# Side-chain substitutions in a minibinder against 4-amino-4-deoxychorismate lyase

The target is 4-amino-4-deoxychorismate lyase from Ignatzschineria, or possibly one domain of it: MSLSKKSTSPFLETIKLEDGYFFALSYHQKRMDRTREHFYPDAPPLSLPQALMQLDNIPKKGLYRVRVIYEEEISTIEFLPYEMRPVNSLKLIETALDYRYKYEKRPVINTLFQQKKRCDDILMTRDGFLTDTSIANIALLEGEHWYTPASPLLEGTKRAALLHHGILIPRQIHREELKQFSKIRLFNAMIDFGEIEFSTKNIVE

The starting design is a 78-residue minibinder: MEVSDEVKEVARRLLRRFRREPDSDLRYRKLSLVARVFHRFESWIALGGGNLTPEEQEALFKEQVREAFRRKGLKVRL

The binder's second helix lies across the site. Its early turns meet target Glu144, Ile167 and Phe193, its middle follows the target loop from Tyr21 to Ala24, and its far end reaches a hydrophobic patch of target Phe22, Pro49, Leu52 and Met53. The binder's first helix touches the target around His165.

All structures and binding outcomes here are predictions, with no measured affinities behind them. Each step is compared with the parent, the best design up to that point, and substitutions always refer to the binder.

## Step 1: Glu42Gln

Glu42Gln ranks far lower than the parent. Binder Glu42, in the second helix, hydrogen-bonds to target Ser26 and the backbone of target Leu25, whereas the variant cannot be placed reliably on the target. Glutamine is nearly the same size but neutral, which suggests that this spot favors a charged hydrogen-bond acceptor.

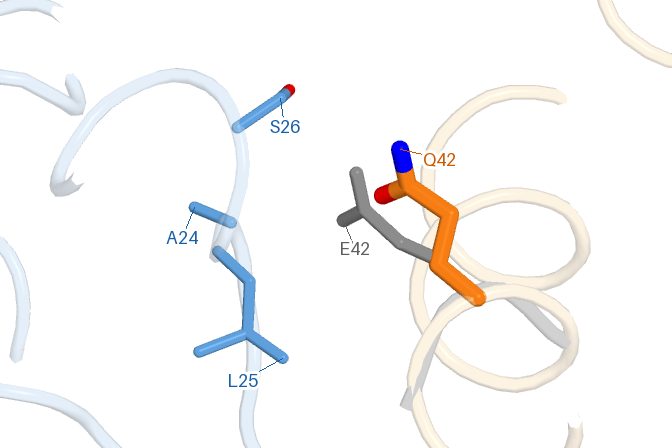
Glu42Gln laid onto the parent's pose near target Ala24, Leu25 and Ser26, with the old side chain gray, the new one orange and target residues blue. In every panel, a dashed line is a polar contact in that particular model; some don't hold up in repeat predictions, and the text doesn't count them.

## Step 2: Ser43Phe

With Ser43Phe, predicted affinity falls sharply. Binder Ser43 sits against target Tyr21 and Phe22 and hydrogen-bonds to the Phe22 backbone. The variant has no dependable binding geometry. A phenyl ring lacks the hydroxyl and probably needs more room than this close approach to the loop allows.

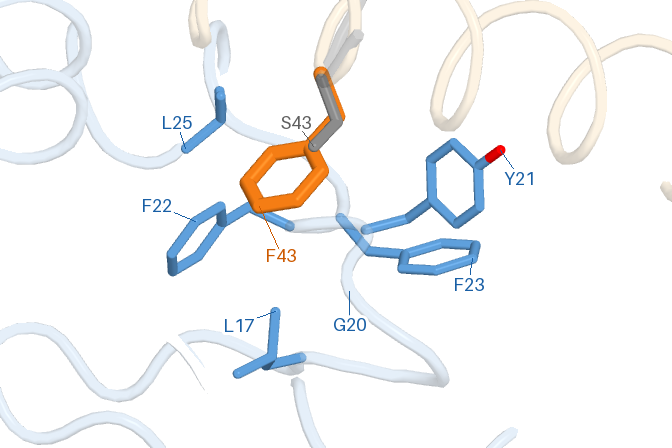
Ser43Phe laid onto the parent's pose beside target Tyr21, Phe22, Phe23 and Leu25.

## Step 3: Arg19Ala + His39Arg + Leu47Glu

Arg19Ala + His39Arg + Leu47Glu comes out far behind in the prediction. In the parent, Arg19 touches target His165 and Gly166, His39 rests against target Phe23, Ala24 and Tyr27, and Leu47 meets target Phe22, Leu52 and Met53. No convincing complex emerges for the variant. Putting a carboxylate in a hydrophobic patch is a plausible cost, but any of the substitutions could contribute.

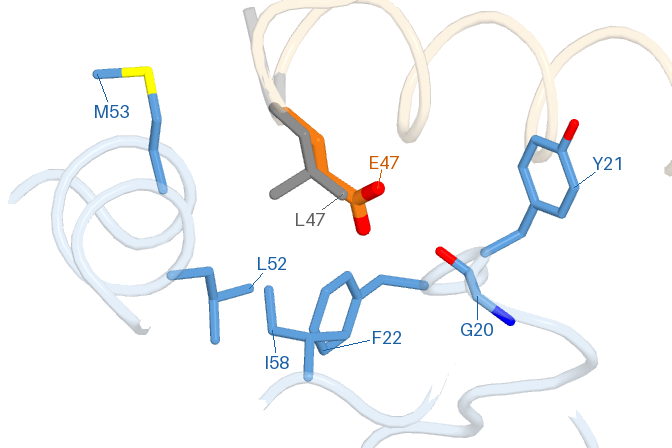
Leu47Glu laid onto the parent's pose near target Phe22, Leu52 and Met53.

## Step 4: Leu47Val

Leu47Val ranks much lower. Valine keeps the position hydrophobic, yet the binder's placement becomes uncertain. It is shorter than leucine and may fail to reach target Phe22, Leu52 and Met53. Its branching at the beta carbon also suits a helix less well.

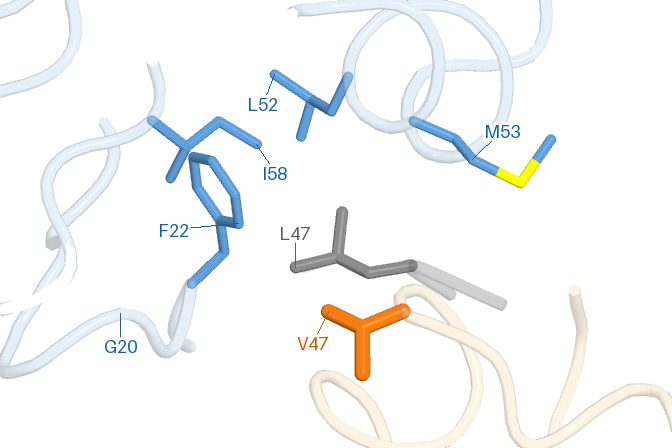
Leu47Val laid onto the parent's pose, facing target Phe22, Leu52 and Met53.

## Step 5: Tyr28Glu

Predicted affinity rises greatly with Tyr28Glu, which becomes the parent. Early in the second helix, Tyr28 lies against target Ile167 and Phe193 and hydrogen-bonds to the Phe193 backbone. Glu28 still touches Phe193 and forms a salt bridge with target Arg185.

Other contacts shift too. Binder Arg19 and His39 gain hydrogen bonds to target His165, and His39 makes a backbone hydrogen bond with target Ala24, while binder Glu42 loses its bond to target Leu25. The benefit may therefore come from a reseating of the binder as much as from the new charge pair.

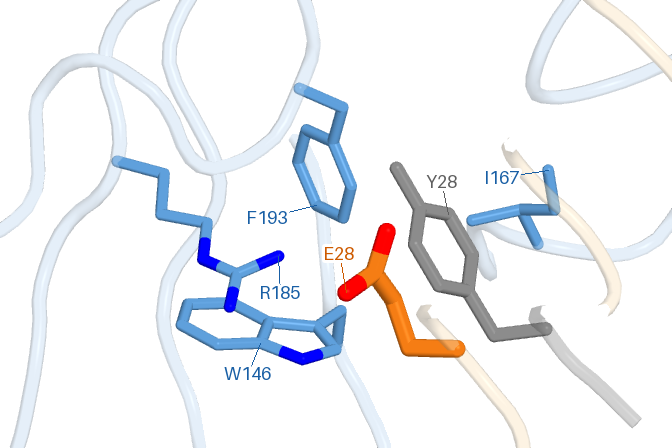
Tyr28Glu among target Trp146, Ile167, Arg185 and Phe193.

## Step 6: Ser24Tyr

Ser24Tyr ranks about level with the parent, which stays. At the start of the second helix, binder Ser24 hydrogen-bonds to target Glu144. Tyrosine gives up that bond and lies against target Leu141 and Glu144. Either the exchange is even or this edge of the interface contributes little.

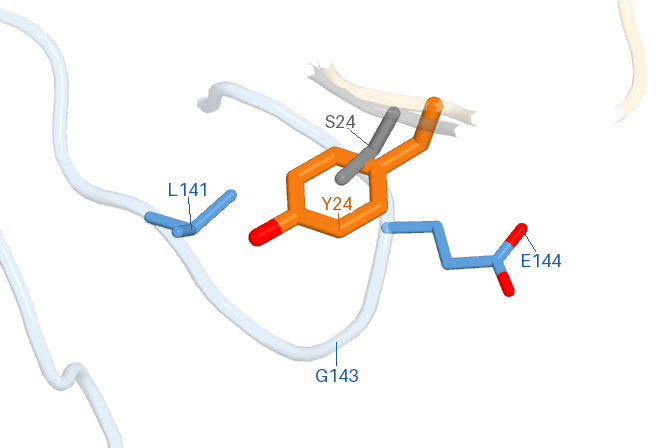
Ser24Tyr beside target Leu141, Gly143 and Glu144.

## Step 7: Arg19Tyr

Arg19Tyr brings a large fall in predicted affinity. From the first helix, Arg19 hydrogen-bonds to the backbone of target His165. Tyr19 instead bonds to target His145 and the Glu144 backbone, and binder Ser24 loses its bond to Glu144. The change of partners suggests a displaced binder, for which the new hydrogen bonds do not compensate.

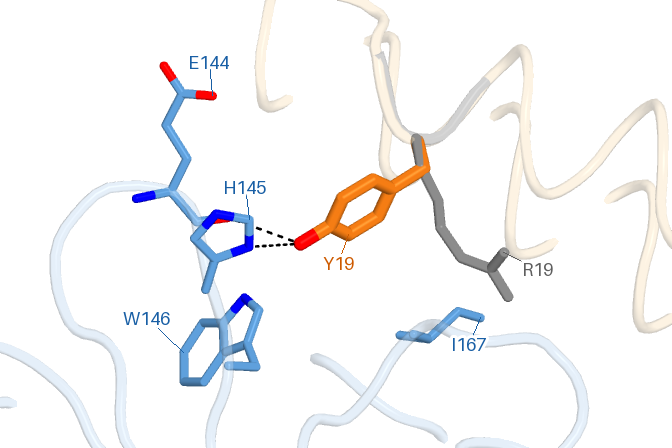
Arg19Tyr near target Glu144, His145, Trp146 and Ile167, with the old binder laid onto the new pose.

## Step 8: Arg27Gln + Ala46Val

Arg27Gln + Ala46Val falls well behind in the prediction. Binder Arg27 hydrogen-bonds to the backbone of target Glu144, and Ala46, at the far end of the same helix, touches target Pro49. The variant yields no trustworthy arrangement of the two proteins. Losing the positive charge near Glu144 or crowding Pro49 could each be responsible.

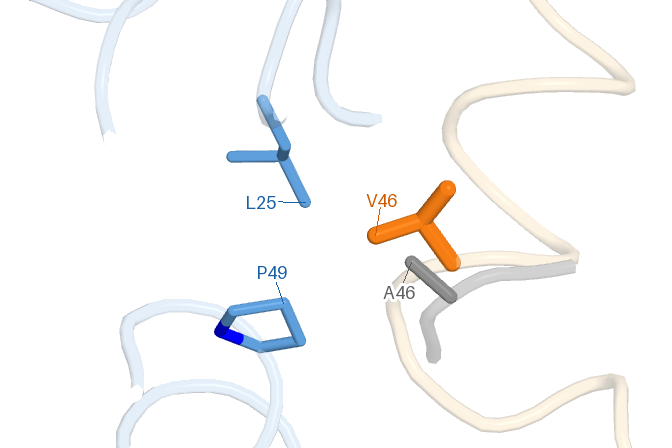
Ala46Val with target Leu25 and Pro49.

## Step 9: Leu15Met + Ser32Val

Leu15Met + Ser32Val ranks higher and is carried forward. Met15, in the first helix, keeps leucine's contact with target His165. In the second helix, Ser32 only grazes target Ile167 and Phe193, whereas Val32 settles against both. Binder Glu28 also gains a hydrogen bond to target Trp146, and binder Ser24 loses its bond to target Glu144. A nonpolar side chain facing nonpolar partners is an attractive explanation, although valine's share cannot be separated from methionine's.

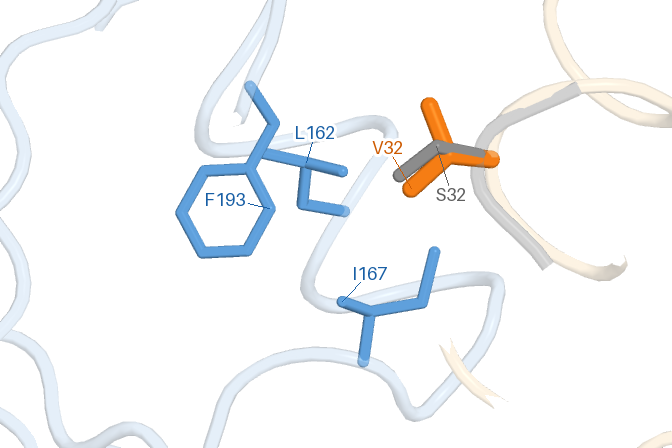
Ser32Val next to target Leu162, Ile167 and Phe193.

## Step 10: Arg27Lys + Leu31Glu + Ala46Val

For Arg27Lys + Leu31Glu + Ala46Val, predicted affinity drops steeply. Binder Arg27 only brushes target Glu144 in this parent, and lysine finds no lasting partner. Glu31 retains leucine's contact with target Ile167 but puts a charge against it. Val46 touches target Leu25 in place of Pro49.

Binder Val32 also loses target Ile167, and binder Leu47 loses target Met53. Packing thus appears to loosen at both ends of the helix, with no single substitution clearly to blame.

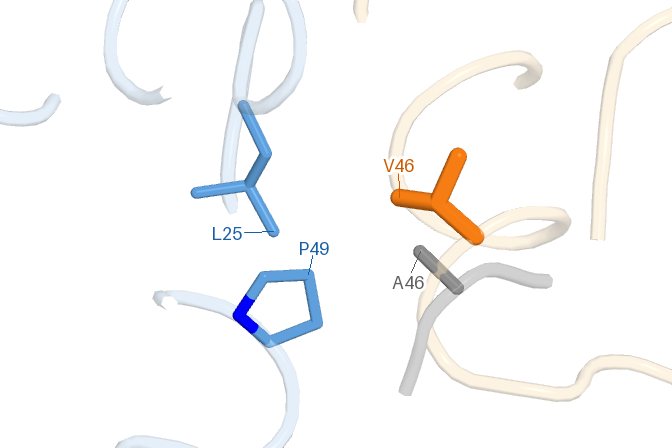
Ala46Val in this variant, near target Leu25 and Pro49.

## Step 11: Ala11Phe + Ala35Leu + His39Leu

Ala11Phe + Ala35Leu + His39Leu comes out ahead in the prediction and becomes the parent. In the first helix, Ala11 has no persistent target contact, but Phe11 reaches target His165. Ala35 already touches that histidine, and Leu35 adds target Ala161. Leu39 gives up the hydrogen bond to His165 while keeping contact with target Ala24 and Tyr27, including the backbone bond to Ala24.

Together, the substitutions surround His165 with more nonpolar surface. This plausibly outweighs the lost hydrogen bond and binder Glu28's lost contact with target Phe193, but the credit belongs to the group.

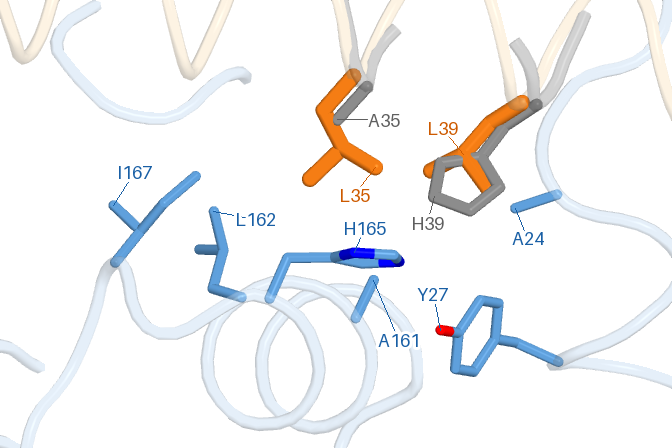
His39Leu and Ala35Leu with target Ala24, Tyr27, Ala161 and His165.

## Step 12: Ser43Met + Trp44Val

Ser43Met + Trp44Val ranks far below the parent. Ser43 now touches target Phe22 and Leu25 and hydrogen-bonds to the backbone of target Ala24 and Leu25. Met43 loses those bonds and extends toward target Pro49, while binder Ala46 and Leu47 both lose contact with that proline. Val44, like tryptophan, touches target Tyr21. Methionine may be displacing its neighbors, though the smaller residue at position 44 could also matter.

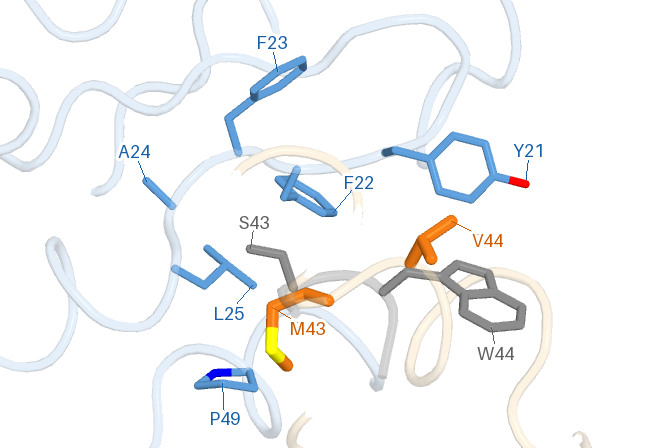
Ser43Met and Trp44Val along target Tyr21, Phe22, Ala24, Leu25 and Pro49.

## Step 13: Glu28Ser

Glu28Ser leaves predicted affinity essentially unchanged, and Glu28 is retained. Serine replaces the salt bridge to target Arg185 with a hydrogen bond. Nearby, binder Met15 takes up contact with target Ile167 as binder Val32 loses it, and binder Arg27 bonds to the target Glu144 backbone. A negative charge at position 28 appears dispensable in this parent, so the salt bridge alone may not explain step 5.

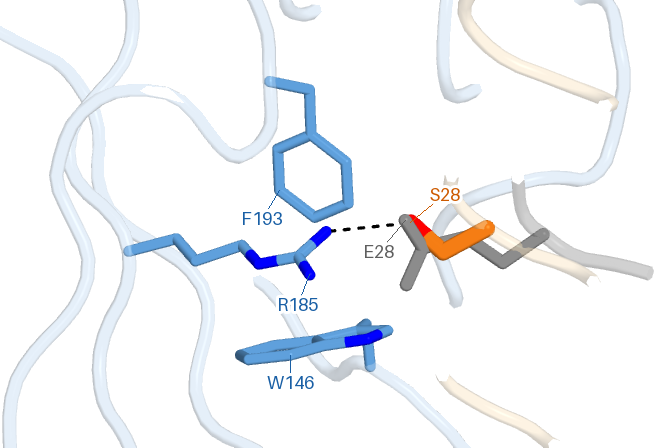
Glu28Ser with target Trp146, Arg185 and Phe193.

## Step 14: Leu35Ile

Leu35Ile comes out about even in the prediction, so the parent stands. Leucine touches target Ala161 and His165, whereas isoleucine touches His165 and Ile167, and binder Val32 loses its own Ile167 contact. The isomers seem to share out the same hydrophobic surface differently, with little net effect.

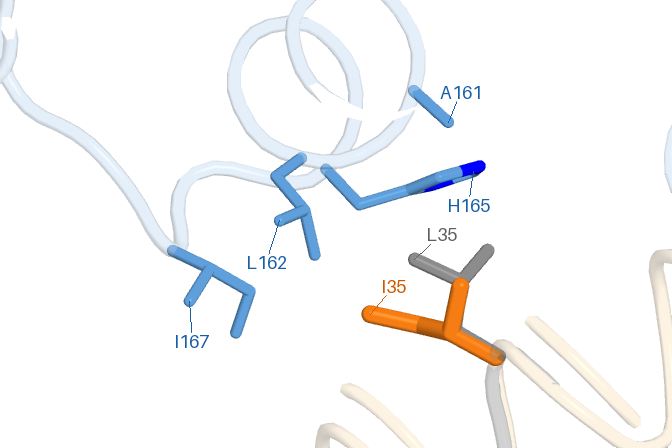
Leu35Ile among target Ala161, Leu162, His165 and Ile167.

## Step 15: Met15Asn + Glu28Trp

Met15Asn + Glu28Trp ranks much the same as the parent and is not kept. Asn15 loses methionine's contact with target His165. Trp28 trades the salt bridge with target Arg185 for packing against target Trp146 and Ile167 and a hydrogen bond to the Glu144 backbone. Binder Arg19 also gains a bond to the target Gly166 backbone.

A gain at one position may mask a loss at the other. Still, a large ring fits at position 28 here, so bulk alone is an unlikely reason for tyrosine's poorer showing.

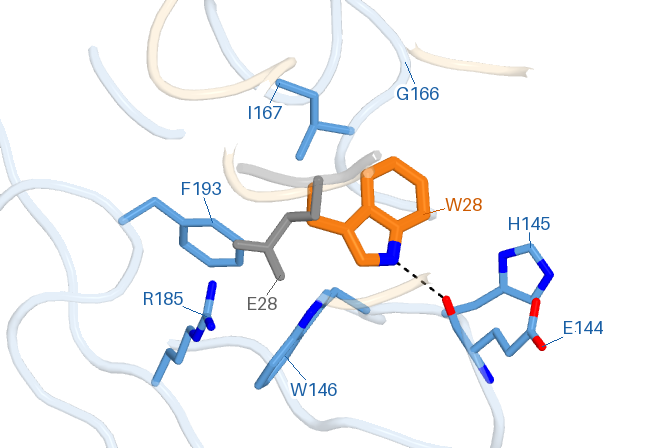
Glu28Trp near target Glu144, Trp146, Ile167 and Arg185.

## Step 16: Arg27Ile + Ser43Trp

Predicted affinity falls a long way with Arg27Ile + Ser43Trp. Binder Arg27 forms a salt bridge with target Glu144 in this parent, and isoleucine makes no sustained contact. Trp43 spreads over target Tyr21, Phe22, Leu25, Leu52 and Met53 but loses serine's backbone hydrogen bonds, while binder Leu47 loses target Leu25. Both substitutions remove polar interactions, and the broader hydrophobic contact apparently cannot make up for them.

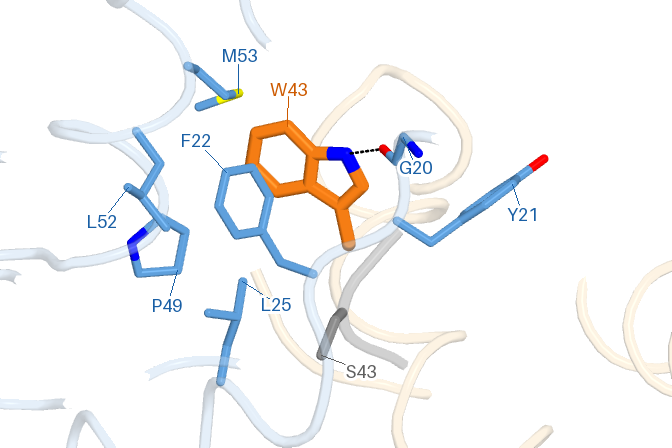
Ser43Trp with target Tyr21, Phe22, Leu25, Leu52 and Met53.

## Step 17: Trp44Phe

Trp44Phe makes no appreciable difference to the ranking, and Trp44 stays. Both rings lie against target Tyr21, which suggests that the extra size and hydrogen-bond donor of the indole add little here.

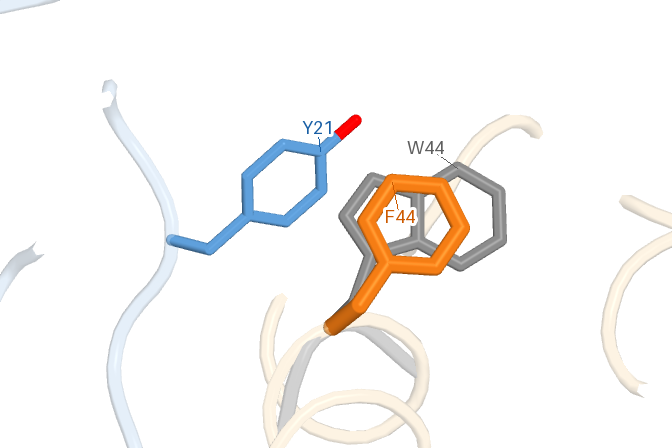
Trp44Phe against target Tyr21.

## The final design

The best design overall comes from step 11 and carries Ala11Phe + Leu15Met + Tyr28Glu + Ser32Val + Ala35Leu + His39Leu. It ranks far higher than the starting design, and its interface is predicted with confidence.

Its sequence is: MEVSDEVKEVFRRLMRRFRREPDSDLRERKLVLVLRVFLRFESWIALGGGNLTPEEQEALFKEQVREAFRRKGLKVRL

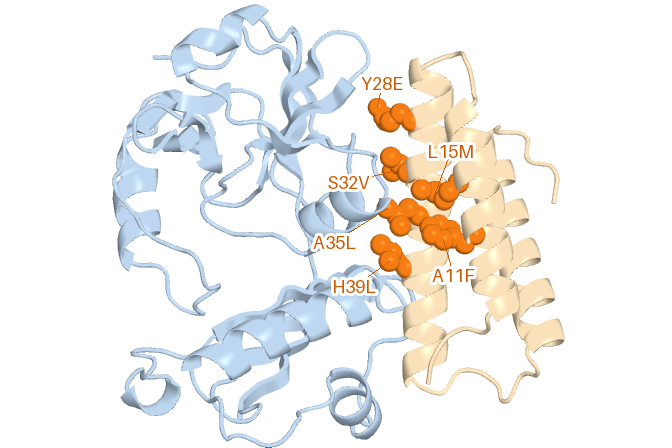
The final complex, with the target pale blue, the binder pale orange and the side chains that differ from the start as orange spheres.

## What this target wants from a binder

Along the target's loop and hydrophobic patch, the predictions favor keeping binder Glu42, Ser43 and Leu47. These supply a carboxylate for target Ser26, a small hydroxyl for the loop backbone, and a leucine that reaches target Phe22, Leu52 and Met53. Each suffers badly from a single substitution. Binder Arg36 and Arg40 also contact this region but are untested.

Around target Ala161, His165, Ile167 and Phe193, the predictions favor nonpolar side chains: binder Phe11, Met15, Leu31, Val32 and Leu35, with Leu39 beside target Tyr27. This evidence comes mostly from grouped substitutions. Binder Arg19 is worth keeping for its bond to the target His165 backbone.

At binder position 28, glutamate is strongly preferred to tyrosine, and serine later does about as well; both engage target Arg185. There is also latitude for tyrosine at 24, isoleucine at 35 and phenylalanine at 44.

The clearest things to avoid are a neutral amide at binder position 42, bulk at 43, valine at 47 and tyrosine at 19. Replacing Arg27, enlarging Ala46 or placing a charge at 31, 39 or 47 also accompanies large predicted losses, though only in combinations that leave the individual costs unknown.